The target is a HicB family antitoxin from a type II toxin-antitoxin system of Cyanophyceae. Its binding site combines a strand edge, whose backbone is available for hydrogen bonding, with helices that present both hydrophobic and acidic side chains.

Target sequence: MEFYSVVLRKSSGYWVALCLENGIVAQGDNPEQSISKLQEAIESFLLVCETEEKVDQSPISILELHEFLTIDEDNKSNSYELRKVYA

The binder is a nanobody with this starting sequence: EVQLVESGGGVVQPGGSLRLSCAASGFTFSPDYMYWYRQAAGIERELIASIDIGGSTRYVDSVKGRFTISRDNSENTMYLQMNSLRAEDTGLYYCAAIARRGRSSFLYAYWGQGTLVTVSS

Residues are numbered sequentially along each chain, without an antibody numbering scheme. Every structure and binding effect here is computed, not measured. Each design alters the template, meaning the best design so far, initially the starting sequence.

## Design 1: F106->Y

Problem: Can binder F106, in CDR3, take a hydroxyl on its ring?

Solution: F106->Y is predicted to impair binding. The phenylalanine nestles among target L18, V25, I60, E64 and F68. The tyrosine design cannot be placed reliably, but a polar tip plausibly suits this largely hydrophobic pocket less well.

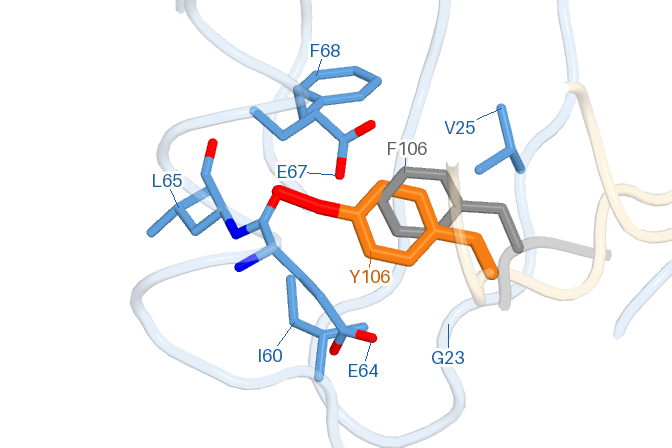
F106->Y near target V25, I60, E64 and F68, with the old side chain gray, the new one orange and target residues blue. Only one of the repeated predictions is pictured each time, with dashes for its possible hydrogen bonds; a bond that most other predictions lack is treated as absent in the text.

## Design 2: Y35->K

Problem: What happens when lysine replaces binder Y35 in CDR1?

Solution: By the score, Y35->K is far inferior. The tyrosine lies against S44 and V48 on a target helix. No dependable pose emerges for lysine, whose flexible, charged chain is probably a poor substitute for a broad ring.

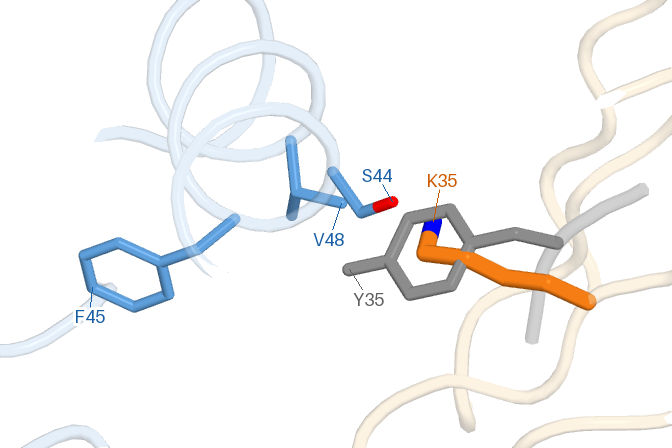
Y35->K beside target S44, F45 and V48.

## Design 3: S50->D

Problem: How does an acid fare at binder S50 in CDR2?

Solution: S50->D is inferior by the score. Serine only grazes target L47 and V48. The new arrangement is uncertain, though these nonpolar neighbors would offer a carboxylate little in return for the water it sheds.

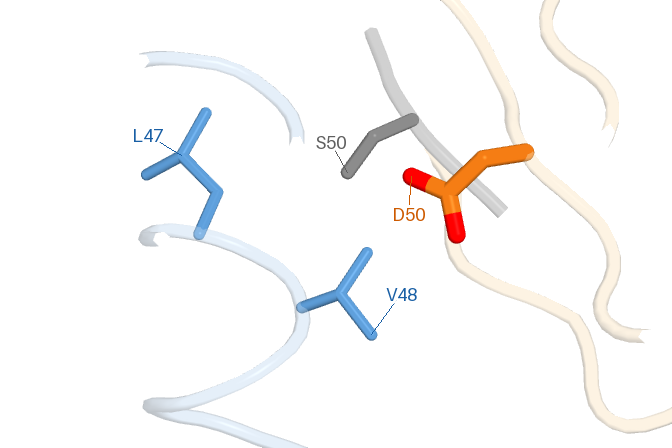
S50->D with target L47 and V48.

## Design 4: A109->V

Problem: What does a branched side chain do at binder A109 in CDR3?

Solution: A109->V is predicted to impair binding. Alanine pairs with target V25 through backbone hydrogen bonding. Valine yields no trustworthy model of the complex, but its extra bulk may hinder the close approach that such pairing requires.

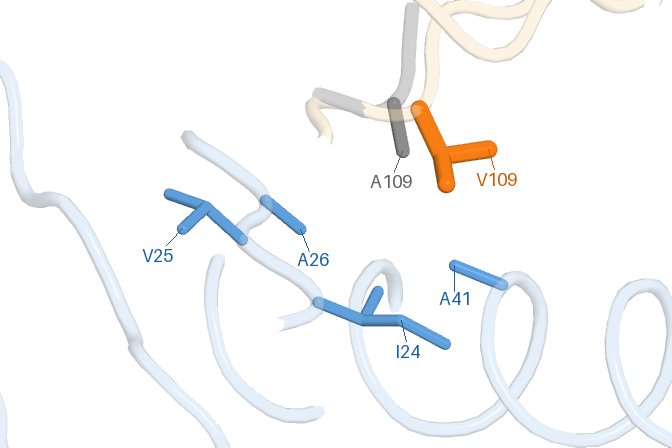
A109->V amid target I24, V25, A26 and A41.

## Design 5: Y35->E

Problem: Does a negative charge suit binder position 35?

Solution: Y35->E is predicted to impair binding greatly. The ring that covers target S44 and V48 is gone, and the pose is unresolved. Since both charges fare badly, lost packing or the cost of burying a charge is a likelier cause than the sign.

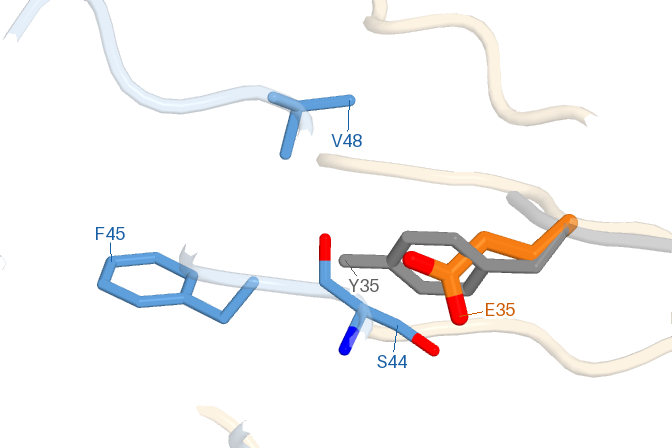
Y35->E laid onto the template's pose, near target S44, F45 and V48.

## Design 6: S104->G

Problem: What follows from removing the side chain of binder S104 in CDR3?

Solution: The score rates S104->G inferior. Serine has no lasting contact with the target and the glycine design has no reliable placement, so contacts do not explain this. Glycine may make the loop more flexible and costlier to order.

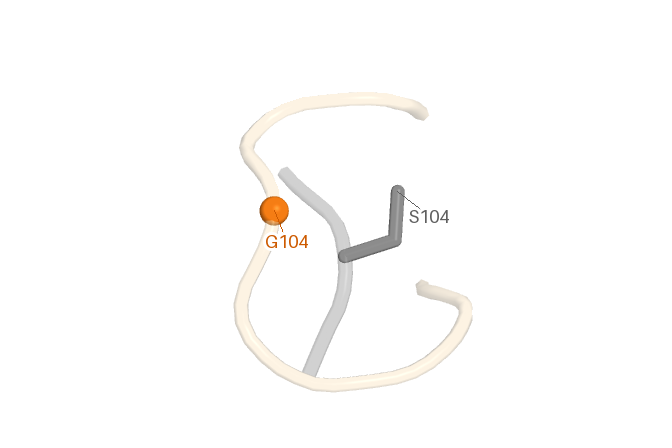
S104->G, with no target residue near enough to draw.

## Design 7: D52->T

Problem: How does threonine compare with binder D52 in CDR2?

Solution: D52->T is predicted to improve binding, and this design becomes the template. Aspartate makes no persistent contact, whereas threonine brushes target V48 and E52. With so light a touch, the benefit may come from removing a negative charge near that glutamate.

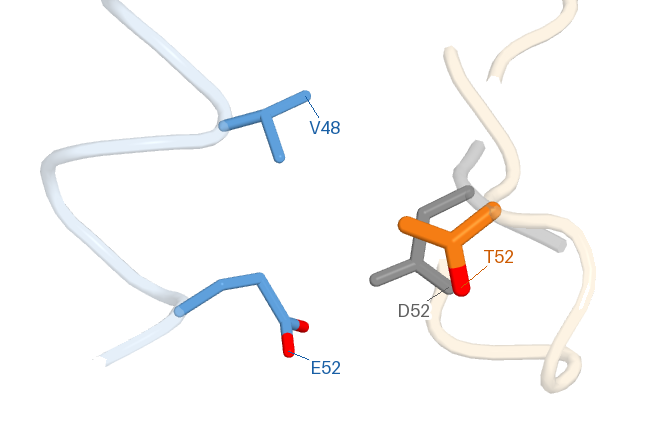
D52->T beside target V48 and E52.

## Design 8: A109->L

Problem: What about leucine, which branches farther out than valine, at binder position 109?

Solution: A109->L is far inferior by the score. Alanine's backbone pairing with target V25 gives way to an uncertain pose. Taken with valine, this suggests that there is little room beside the target strand, wherever the side chain branches.

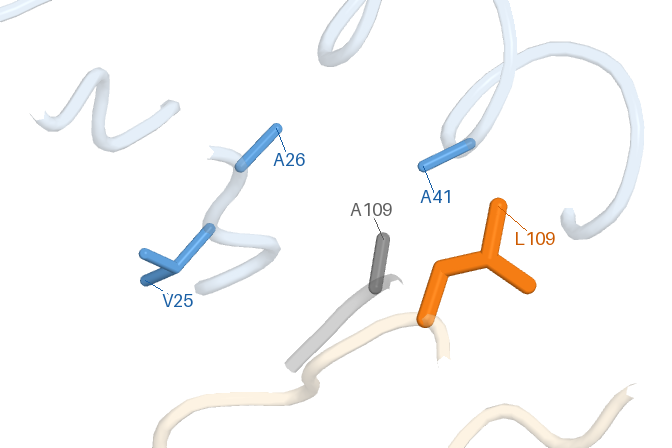
A109->L near target V25, A26 and A41.

## Design 9: G102->S

Problem: Does it matter if binder G102, in CDR3, gains a small side chain?

Solution: G102->S is superior by the score and joins the template. Neither residue holds a contact with the target, but the backbone of binder S105 gains a hydrogen bond to target E64. Serine may act indirectly, favoring a loop shape that allows this bond.

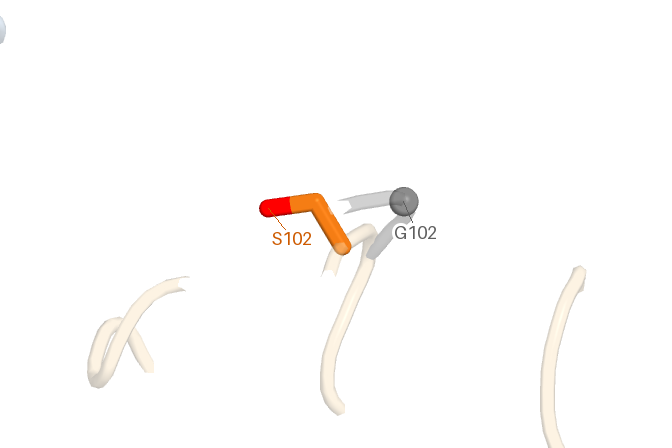
G102->S, with no target residue within drawing range.

## Design 10: I98->L

Problem: What comes of swapping binder I98, in CDR3, for its isomer?

Solution: Predicted binding improves with I98->L, which is carried forward. Isoleucine rests on target A41, while leucine reaches target I24 and F45, and binder L107 gives up its packing against that I24. The different branching apparently fits this hydrophobic patch better.

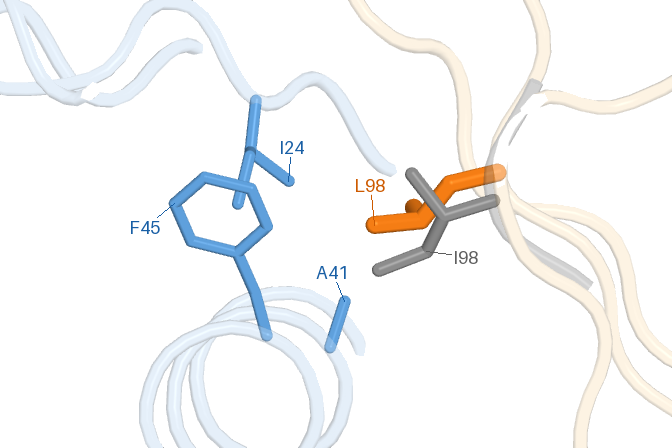
I98->L among target I24, A41 and F45.

## Design 11: Y35->D

Problem: How does the shorter acid, aspartate, do at binder position 35?

Solution: Y35->D is inferior by the score. Packing against target S44 turns into a hydrogen bond, while binder Y37 loses its own bond to that serine. Binder L47 and T52 gain packing, but binder R45 and L98 lose theirs on target E40 and I24, respectively. The new bond seems not to repay the loss of the ring.

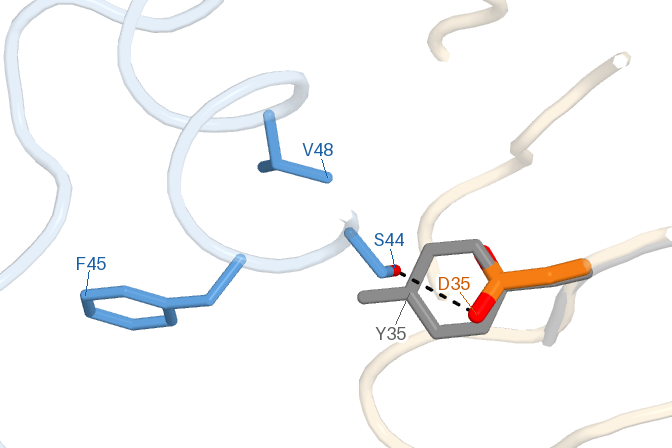
Y35->D facing target S44, F45 and V48.

## Design 12: S104->N

Problem: What does an amide bring to binder position 104?

Solution: S104->N leaves predicted binding about the same, so the template keeps serine. That residue now skims target E64 and E67; asparagine leans on the first and hydrogen bonds to the second. Such a bond may simply replace one with water.

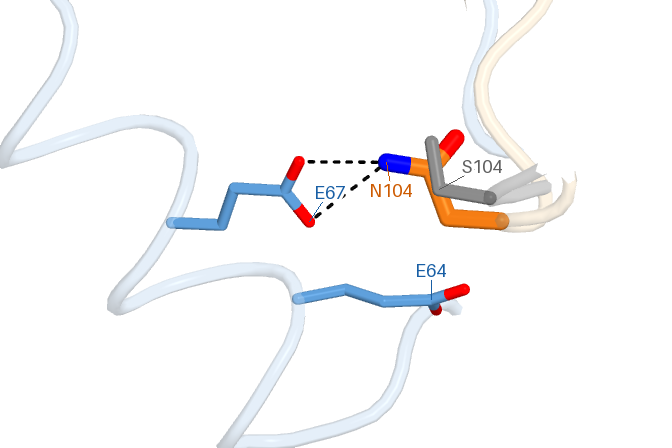
S104->N alongside target E64 and E67.

## Design 13: F106->Y

Problem: With CDR3 now altered, how does tyrosine fare at binder position 106?

Solution: F106->Y is again predicted to impair binding. Tyrosine retains packing with target L18, V25, I60 and E64, loses it with E67, and hydrogen bonds to the target backbone at E64 and F68. These bonds presumably fail to offset the cost of burying a hydroxyl.

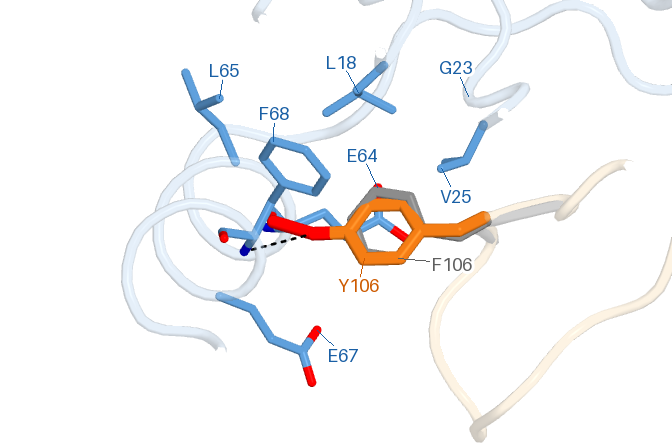
F106->Y surrounded by target L18, V25, E64, E67 and F68.

## Design 14: R101->K

Problem: Can lysine stand in for binder R101 in CDR3?

Solution: R101->K is roughly level by the score, and the template stands. Arginine only just reaches target Q27, and lysine has no regular partner. Little seems to depend on that marginal contact, and the positive charge is conserved.

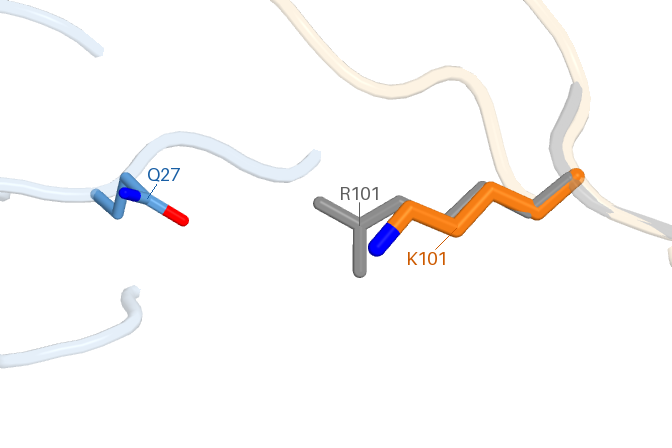
R101->K near target Q27.

## Design 15: S50->R

Problem: What does a long, basic side chain do at binder position 50?

Solution: S50->R is predicted to impair binding severely. Where serine now grazes only target V48, arginine presses on it, hydrogen bonds to target T51 and forms a salt bridge with target E52. Binder R101 gains a bond to target Q27, while binder R45 loses packing on target E40. These mostly added contacts do not explain the result; as with aspartate, a larger, charged residue may be hard to accommodate.

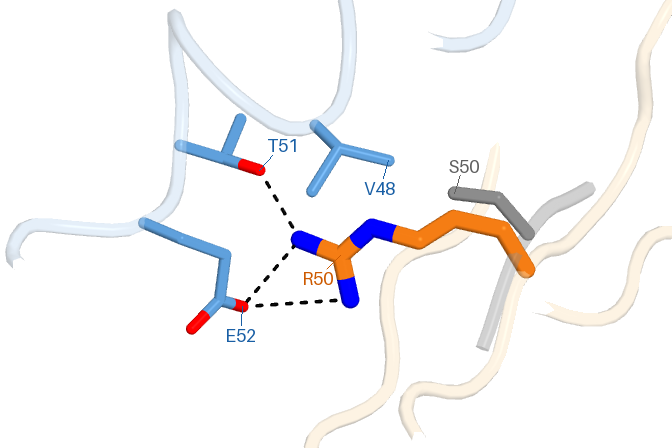
S50->R with target V48, T51 and E52.

## Design 16: Y33->E

Problem: What happens when glutamate replaces binder Y33 in CDR1?

Solution: Predicted binding is essentially unchanged by Y33->E, which is not adopted. Tyrosine touches target F45 and V48; glutamate keeps only the latter, while binder T52 gains packing on target E52. This ring appears more dispensable than that of binder Y35.

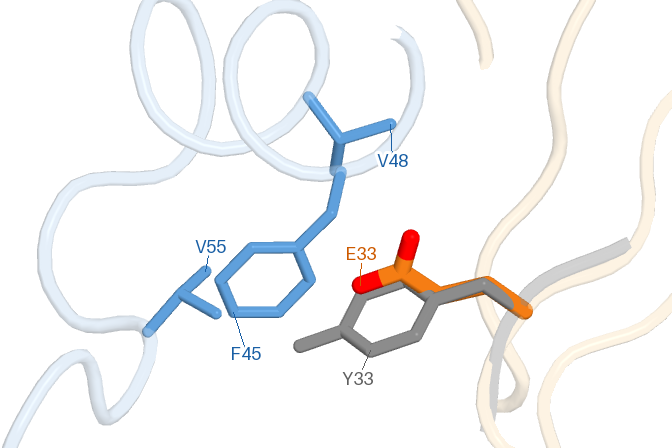
Y33->E near target F45, V48 and V55.

## Design 17: S105->P

Problem: How does CDR3 respond to proline at binder S105?

Solution: S105->P is about even by the score, and serine stays. Its backbone and side-chain hydrogen bonds to target E64 are exchanged for proline packing on that residue, and binder Y35 regains contact with target V48. Packing and a stiffer loop may balance the lost bonds.

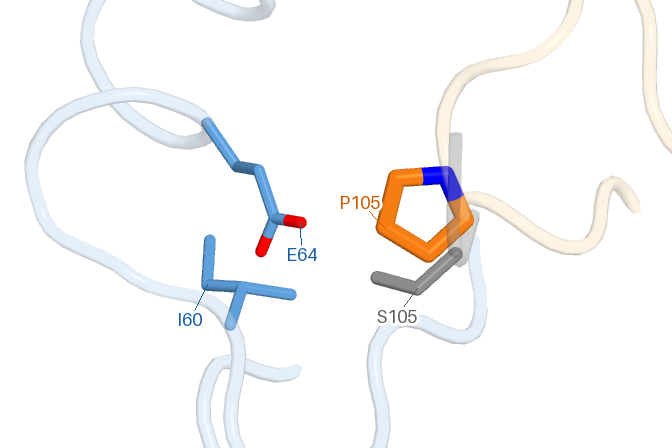
S105->P beside target I60 and E64.

## What the target wants

The best design overall is design 10, carrying D52->T/I98->L/G102->S. It is far superior to the start by the score, and its interface is predicted with moderate confidence.

Final sequence: EVQLVESGGGVVQPGGSLRLSCAASGFTFSPDYMYWYRQAAGIERELIASITIGGSTRYVDSVKGRFTISRDNSENTMYLQMNSLRAEDTGLYYCAALARRSRSSFLYAYWGQGTLVTVSS

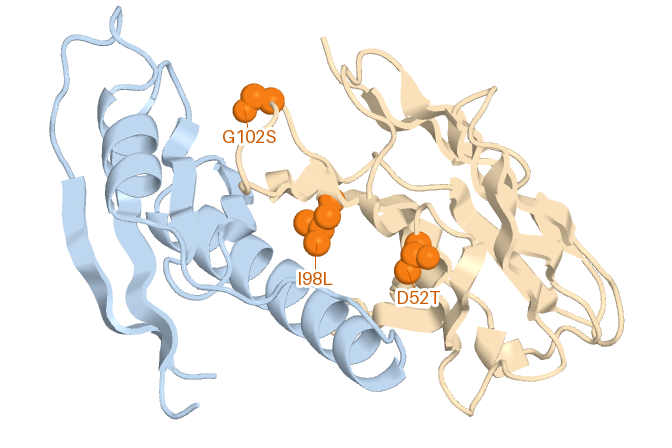
The final complex, with the target pale blue, the binder pale orange and the side chains of D52->T/I98->L/G102->S as orange spheres.

The predictions favor a CDR3 that pairs with the target strand at G23 and V25 through the backbones of binder L107 and A109, with position 109 kept small. On either side, they favor hydrophobic residues of matching shape: binder L98 against target I24 and F45, and binder F106 in the pocket lined by target L18, V25 and I60.

Along the target helix, they favor a ring at binder 35 over target S44, a small neutral residue at binder 50, and threonine over aspartate at binder 52. The modelled interface also uses framework residues that no design tests: binder Y37 hydrogen bonds to target E40 and S44, binder R45 forms a salt bridge with target E40, and binder W111 rests on target K37 and E40.

Within the binder, serine is preferred to glycine at 102 and 104, while 33, 101 and 105 tolerate the changes tried. The predictions argue against charge at 35 or 50, bulk at 109 and a hydroxyl on the ring at 106, even where the change offers a new hydrogen bond or salt bridge.